# A nanobody against a halobacterial CTP/GMP synthase operon protein

A methionine in a loop between a strand and a helix lies at the center of this binding site on the target, a CTP/GMP synthase operon protein from Halobacteria. All structures and outcomes here come from computational prediction, with nothing measured in a laboratory.

Target sequence: MSMDAIVAGPDEDDIGEALEAAGADVARVTGVLSRPTLEEAGVLEAELYVLTDVSEATTIPIVCDLNDEIRTVVYARETIPDFIKGQLDLAVDPQLMDAAVVADELTS

Starting nanobody: QLQLVESGGGLVQAGGSLRLSCTASGSISTMGWFRQGPGKEREFVAVIGSSLGSTYYVDSVKGRFTISRDNAKNTLYLQMNSLKSEDTAVYYCAAFDYRRGNYDYWGKGTRVTVSS

Predicted starting complex, target first:
């Protein structure tokens, strides 16, 4: 049984690639994110939401409202805004932890 | 409070091998090794994930060092082969805290000296 994951933002540090290599089904979304875009990507049923673009941090509360069981992750080099910190299950800077090791943690 | 205790350091000739161990006082997810050579900043060596055993190494040790873990014993290992003088350092075991996004748990270190 594979995990359904959403990767929101660019995949420059390879977290989407690492999740796929670990066996997850990854839906990738980029650009301006909205509730309809997240629903089209499968957020209502997804197990994991990984944000790589901190400028879209307002999607974290939206995702949590849409799916209260989803795990929320930021995998980004930028500083995480305070308003989302209480809604994150994991927050990881790619400089500190390689994507393959993070994906291992996320897909057990 | 999580405690990490390293062992296995010592004096070894260049080209030799050494195996480091780190015992954790409880279960932990992601563990790794760092080292600090004389007059240098602490640097990353290797890390291993908790579930699939995914690993990542600094380029300078690839092919020579192997990280592994025994979850039943809460023990992390670093097998170091083909040792070079530049591997001389204090080696630290560390554990990553995904909630804080940092390596927040550290051992006291074990010294490795590689002589030529």
């Amino acid at each position: 049984m594979s995990m359904d994951a959403i990767v929101a933002g660019p995949d420059e540090d390879d977290i989407g690639e690492a999740l796929e290599a670990a066996g997850a089904d990854v839906a990738r979304v980029t650009g301006v994110l909205s509730r309809p875009t997240l629903e089209e990507a499968g957020v209502l049923e997804a197990e994991l939401y990984v944000l790589t673009d901190v400028s879209e941090a307002t999607t974290i509360p939206i995702v949590c409202d849409l799916n209260d069981e989803i795990r929320t992750v930021v995998y980004a080099r930028e500083t995480i805004p305070d308003f989302i910190k209480g809604q994150l299950d994991l927050a990881v800077d790619p400089q500190l932890m390689d994507a393959a090791v993070v994906a291992d943690e996320l897909t057990s | 409070q999580l405690q990490l205790v390293e062992s296995g350091g010592g004096l070894v000739q260049a080209g030799g091998s050494l195996r480091l161990s780190c015992t954790a006082s409880g279960s932990i997810s992601t563990m790794g090794w760092f080292r600090q050579g004389p007059g240098k900043e602490r640097e990353f060596v290797a890390v291993i994930g908790s579930s699939l055993g995914s690993t990542y190494y600094v380029d300078s040790v690839k092919g020579r060092f192997t990280i592994s873990r025994d979850n039943a014993k809460n023990t992390l290992y670093l097998q170091m082969n083909s040792l070079k003088s530049e591997d001389t350092a204090v080696y630290y075991c560390a554990a990553f805290d995904y909630r804080r996004g940092n390596y927040d748990y550290w051992g006291k270190g074990t010294r490795v000296t590689v002589s030529s």

Numbering runs sequentially along each chain rather than following an antibody scheme, and every mutation is in the binder. At the start, binder residues Thr30, Val47, Phe96 and Tyr103 surround that methionine, the target's Met97.

## Aromatic rings at the target's strand and loop

Round 1 mutates phenylalanine 96 to isoleucine and glycine 101 to phenylalanine. Phe96 rests against the target's Val92 and Met97, while Gly101 grazes its Ala91 and Leu96. The variant scores far below the start and has no reliable modelled placement. Losing a flat ring, adding bulk or both could be responsible.

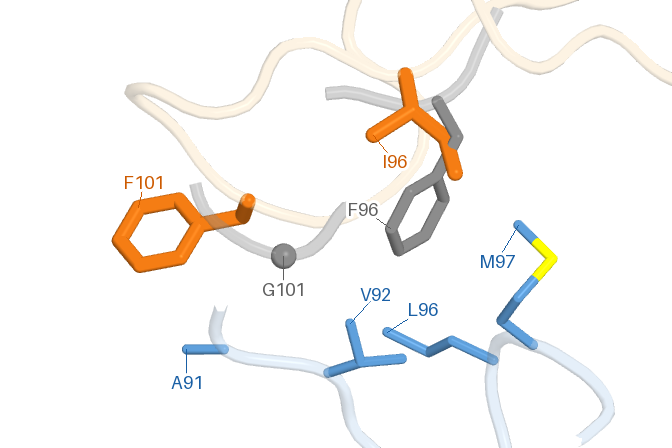
Phenylalanine 96 to isoleucine and glycine 101 to phenylalanine are laid onto the earlier pose, with old side chains gray, new ones orange and target Ala91, Val92, Leu96 and Met97 blue. The close-ups each come from a single predicted structure, whose polar contacts are dashed; only those that persist from model to model count as bonds in the text.

Round 2 changes only phenylalanine 96 to tyrosine, beside target Val92 and Met97. Predicted affinity is lower, and the binding geometry is uncertain. The added hydroxyl probably suits this nonpolar patch poorly.

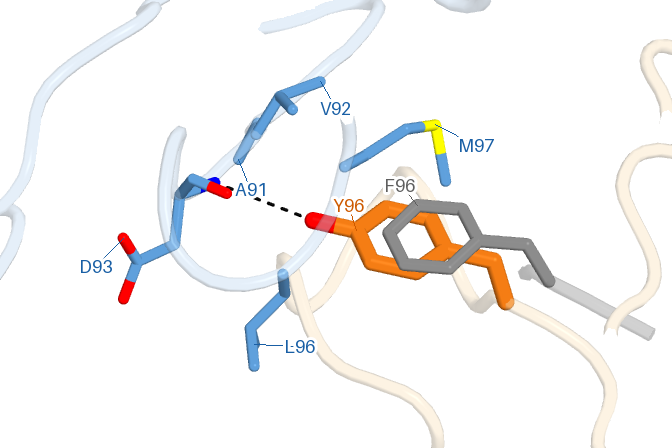
Phenylalanine 96 to tyrosine is shown with target Val92, Leu96 and Met97.

Round 3 pairs tyrosine 98 to leucine with tyrosine 103 to valine. Tyr98 contacts the target's Leu90, Val92 and Glu105 and shares a backbone hydrogen bond with its Ala91, while Tyr103 leans on its Met97. The pair is predicted to destabilize the complex greatly. No dependable structure emerges, perhaps because smaller side chains cannot cover what the rings do.

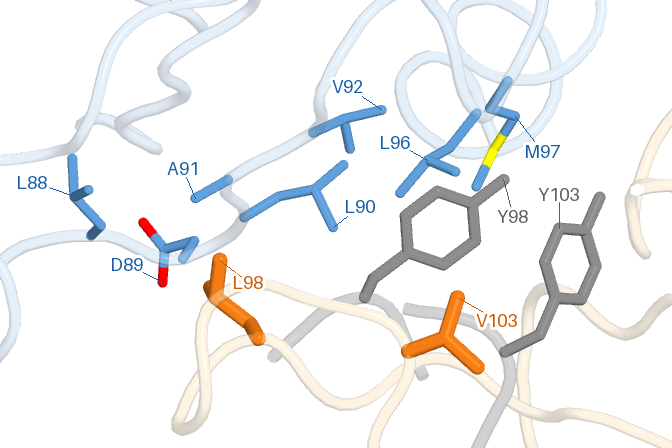
Tyrosine 98 to leucine and tyrosine 103 to valine appear with target Leu90, Ala91, Val92 and Met97.

## The binder loop beside target Asp104

Round 4 mutates leucine 52 to histidine and serine 54 to valine. Both original residues touch and hydrogen-bond to the target's Asp104, and Leu52 also meets its Ala22. This variant scores above the start and becomes the running best.

His52 adds a hydrogen bond to target Asp104, and Val54 lies against the target helix at Ala100, Val101 and Asp104. These gains may outweigh the hydrogen bonds lost at binder positions 51, 53 and 54, though neither mutation can be credited alone.

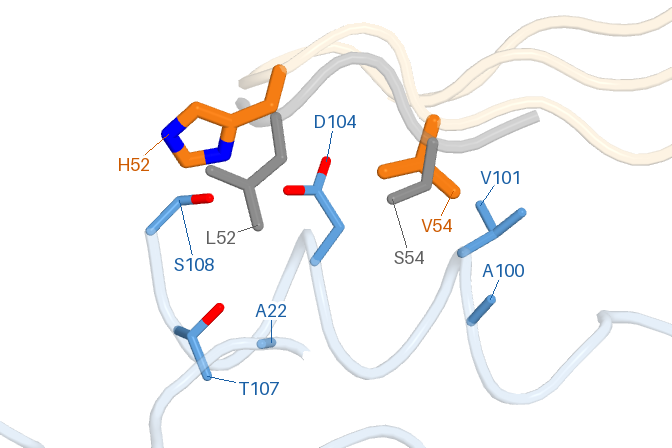
Leucine 52 to histidine and serine 54 to valine appear with target Ala22, Ala100, Val101 and Asp104.

Round 5 changes serine 50 to threonine, where the serine now only brushes target Glu105. Predicted affinity is essentially unchanged, and Ser50 stays. Threonine makes the same faint contact, so its extra methyl group seems to add little.

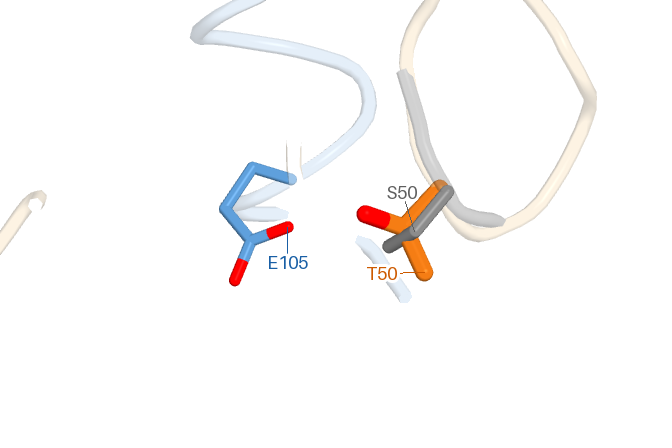
Serine 50 to threonine is shown beside target Glu105.

## Around target Val92 and Met97

Round 6 mutates tyrosine 103 to phenylalanine, removing the hydroxyl from a ring that touches target Met97. The result scores far below the running best and cannot be placed reliably. The hydroxyl appears to matter, but the contacts do not show why.

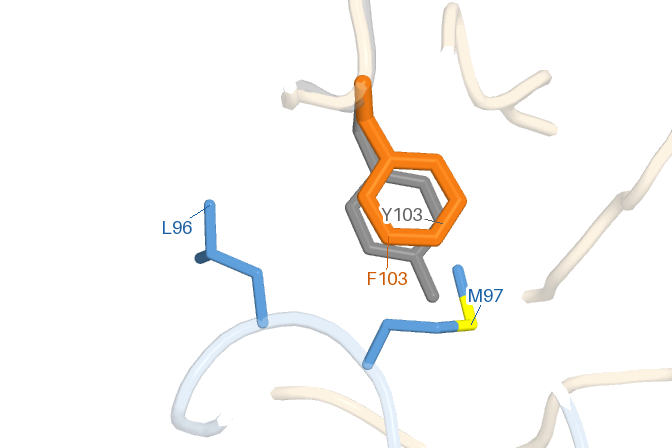
Tyrosine 103 to phenylalanine appears with target Leu96 and Met97.

Round 7 takes glycine 101 to leucine, at the position that skims target Ala91 and Leu96 in the starting model. Predicted affinity is much lower, with no clear binding arrangement. Together with round 1, this suggests that the binder loop needs glycine's small size or backbone freedom.

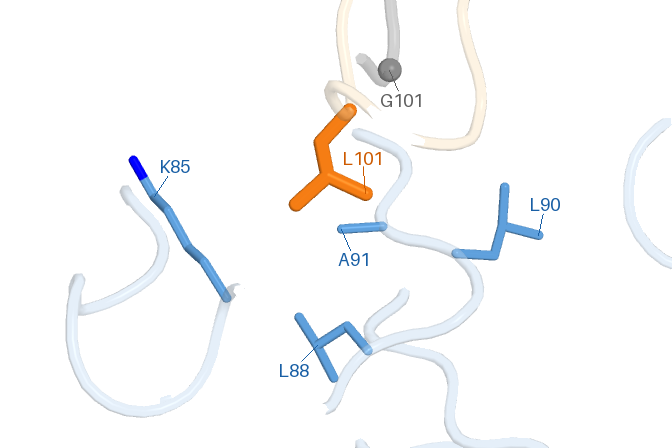
Glycine 101 to leucine is drawn with target Lys85, Leu88, Leu90 and Ala91.

Round 8 mutates tyrosine 98 to lysine, replacing the ring that covers target Leu90, Val92 and Glu105. The mutation is predicted to destabilize the complex severely, and the pose is unresolved. Lysine could in principle pair with the glutamate, but it probably makes a poor cover for the two hydrophobic strand residues.

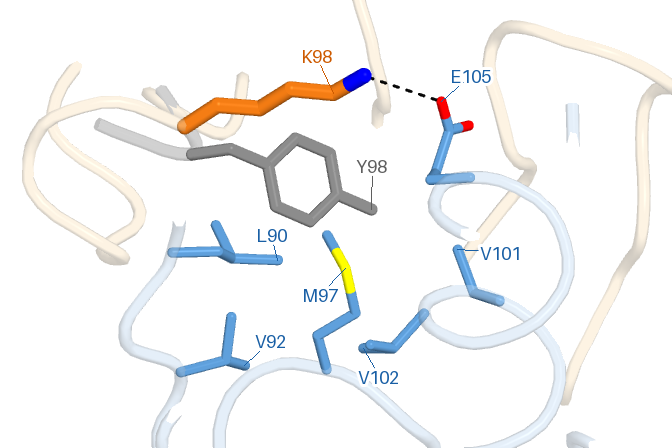
Tyrosine 98 to lysine is shown with target Leu90, Val92 and Glu105.

## The face of the target helix

Round 9 changes valine 54 to arginine, where valine touches target Ala100, Val101 and Asp104. The variant scores below the running best. Arginine loses the Val101 contact and forms no salt bridge with Asp104. Binder Ser50 and Ser51 gain backbone hydrogen bonds to target Glu105, apparently too little to offset the lost nonpolar fit.

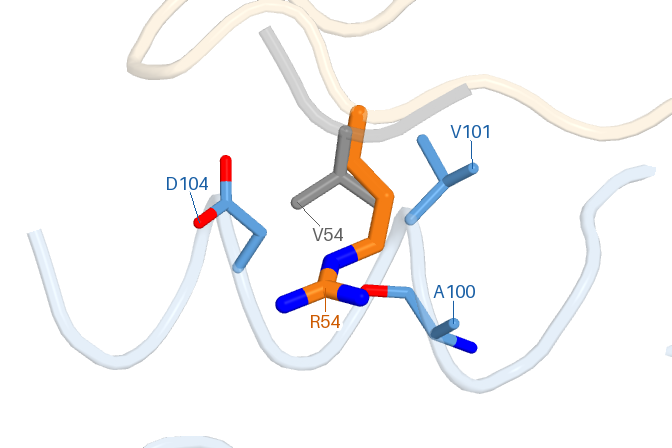
Valine 54 to arginine appears with target Ala100, Val101 and Asp104.

Round 10 combines valine 54 to tyrosine, on that same helix patch, with tyrosine 103 to tryptophan, next to target Met97. Predicted affinity is far lower, and no trustworthy pose results. Either larger side chain may crowd its site.

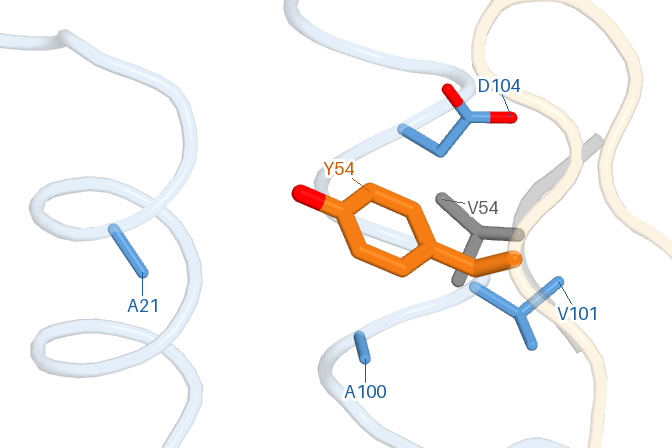
Valine 54 to tyrosine is drawn with target Ala21, Ala100, Val101 and Asp104.

## The hydrophobic center and its acidic rim

Round 11 mutates tyrosine 98 to phenylalanine, over target Leu90, Val92 and Glu105. The change is predicted to stabilize the complex and joins His52 and Val54 in the running best. Phe98 keeps those contacts and also reaches target Val102, suggesting that the ring settles further into nonpolar surroundings without its hydroxyl.

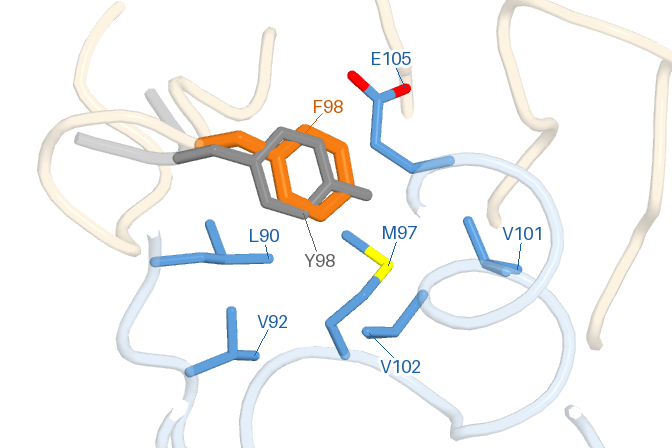
Tyrosine 98 to phenylalanine is shown with target Leu90, Val92, Val102 and Glu105.

Round 12 changes threonine 30 to leucine, at a contact with target Met97. It scores far below the running best, leaving the binder's placement in doubt. The space beside the methionine may be too tight for leucine.

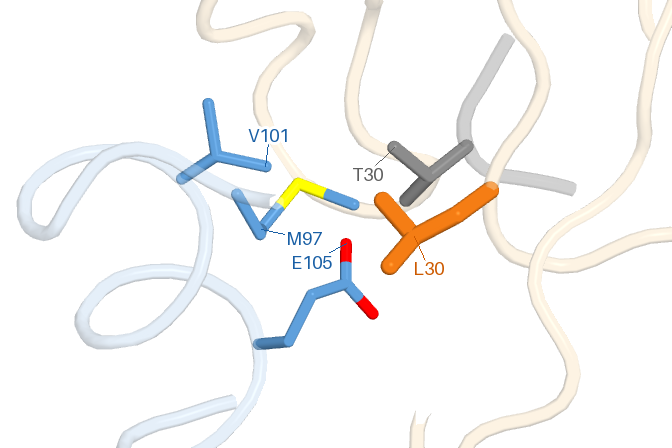
Threonine 30 to leucine appears with target Met97, Val101 and Glu105.

Round 13 makes three mutations: histidine 52 to arginine, tyrosine 56 to lysine and phenylalanine 98 back to tyrosine. Beforehand, His52 hydrogen-bonds to target Asp104, Tyr56 lies against target Asp98, and Phe98 spans the target's strand and helix. Predicted affinity is higher, and all three pass into the running best.

Arg52 forms a salt bridge with target Asp104 and hydrogen-bonds to the target's Thr107 and Ala22 backbone. Lys56 forms a salt bridge with target Asp98. Tyr98 gives up target Val102 but regains the backbone bond to Ala91. Nearby, binder Ser50 and Ser51 gain backbone hydrogen bonds to target Asp104, and binder Val47 meets target Val101. Charge pairing is a plausible source of the gain, since round 11 favors phenylalanine at position 98, but the individual contributions are not separated.

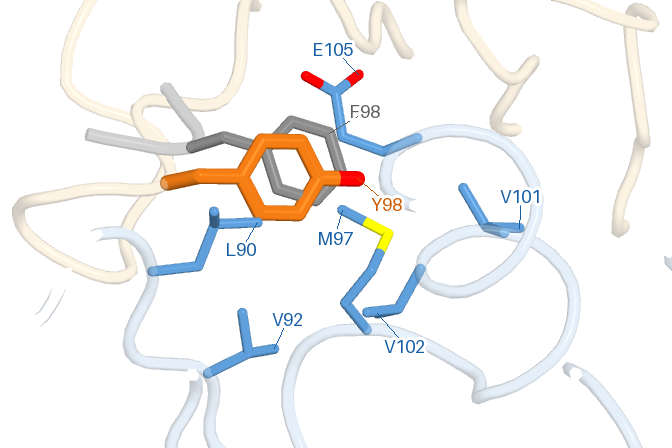
Phenylalanine 98 to tyrosine is drawn with target Leu90, Val92, Val102 and Glu105.

Round 14 mutates arginine 99 to leucine and tyrosine 103 to phenylalanine. Arg99 lightly touches target Leu88, Asp89 and Ala91, while Tyr103 sits on target Met97. The variant scores below the running best. Leu99 now rests against target Asp89, and Phe103 keeps the methionine contact. Round 6 makes the missing hydroxyl a suspect, although removing a positive charge near an aspartate could also contribute.

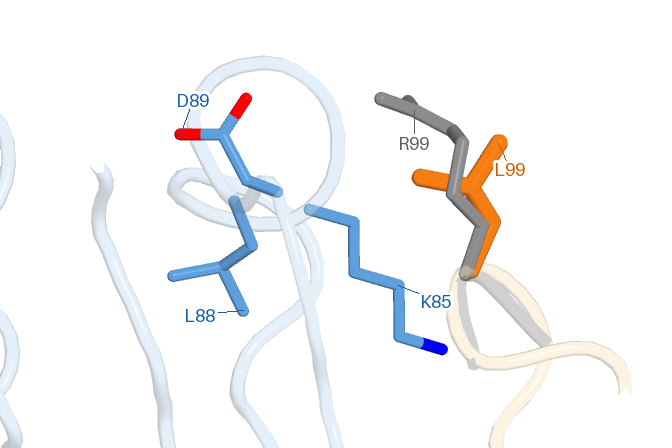
Arginine 99 to leucine is shown with target Lys85, Leu88 and Asp89.

Round 15 takes threonine 30 to isoleucine, again beside target Met97. This is predicted to destabilize the complex greatly, even though Ile30 touches target Val101 and Glu105 as well as Met97. Binder Val47 loses target Val101, and binder Ser50 and Ser51 trade their bonds to target Asp104 for bonds to Glu105 and Ser108. The extra bulk seems to shift neighboring residues, so a side chain can gain contacts at the expense of the whole interface.

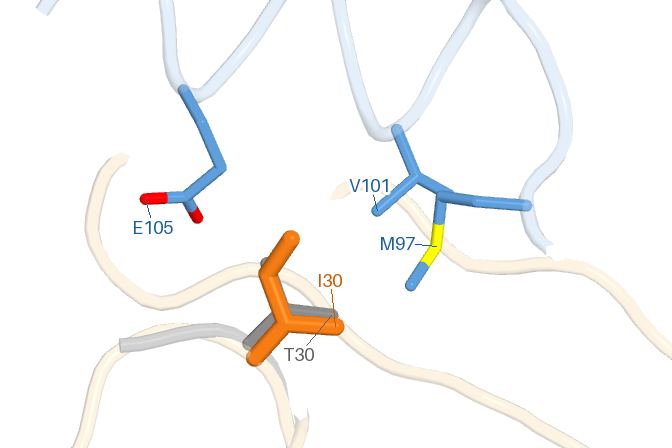
Threonine 30 to isoleucine appears with target Met97, Val101 and Glu105.

Round 16 combines arginine 52 to leucine, arginine 99 to glutamine and tyrosine 103 to valine. Arg52 bonds to target Ala22, Asp104 and Thr107, Arg99 grazes the area around target Asp89, and Tyr103 contacts target Met97. Predicted affinity is far lower, with no credible pose. Losing the salt bridge and the ring could both matter, but the three effects cannot be told apart.

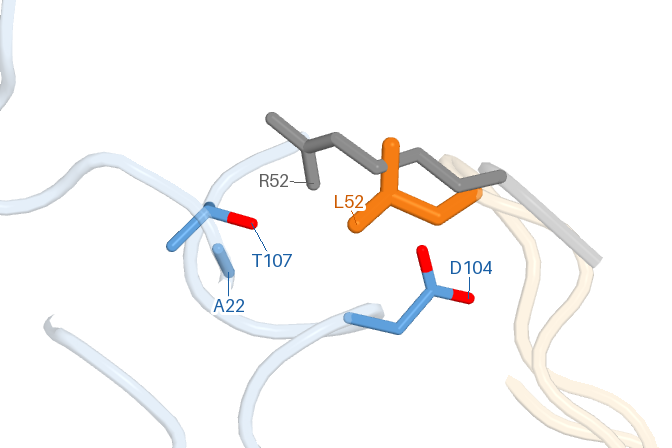
Arginine 52 to leucine is drawn with target Ala22, Asp104 and Thr107.

## The whole interface

The best design overall comes from round 13. It differs from the start at Arg52, Val54 and Lys56, scores far above it, and has a confidently predicted interface.

Final nanobody: QLQLVESGGGLVQAGGSLRLSCTASGSISTMGWFRQGPGKEREFVAVIGSSRGVTKYVDSVKGRFTISRDNAKNTLYLQMNSLKSEDTAVYYCAAFDYRRGNYDYWGKGTRVTVSS

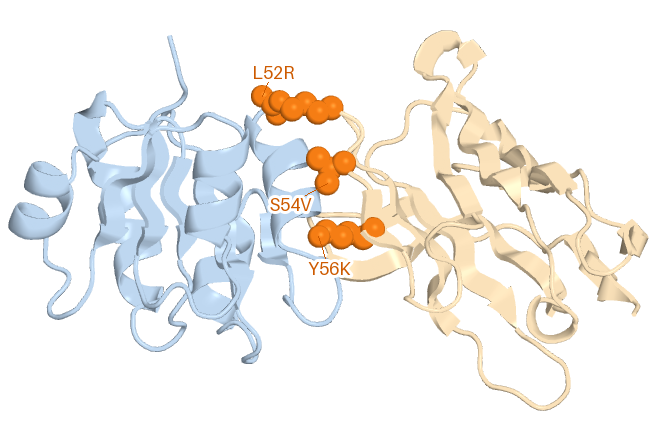
The final complex shows the target in pale blue and the binder in pale orange, with side chains that differ from the start as orange spheres.

The predictions favor a binder that covers the target's Leu90, Val92 and Met97 with aromatic rings: phenylalanine at position 96, tyrosine at 103, and phenylalanine or tyrosine at 98, with phenylalanine ahead in the only direct comparison. Around this core, they favor compact valine at 54 against the helix, and arginine at 52 together with lysine at 56, facing target Asp104 and Asp98. Binder position 50 accepts serine or threonine.

The predictions argue against enlarging the binder's Thr30 or Gly101, placing long charged side chains at 54 or 98, adding a hydroxyl at 96 or removing the one at 103. In these models, positive charge fits best at the target's acidic rim, while the center calls for closely fitted rings with small neighbors.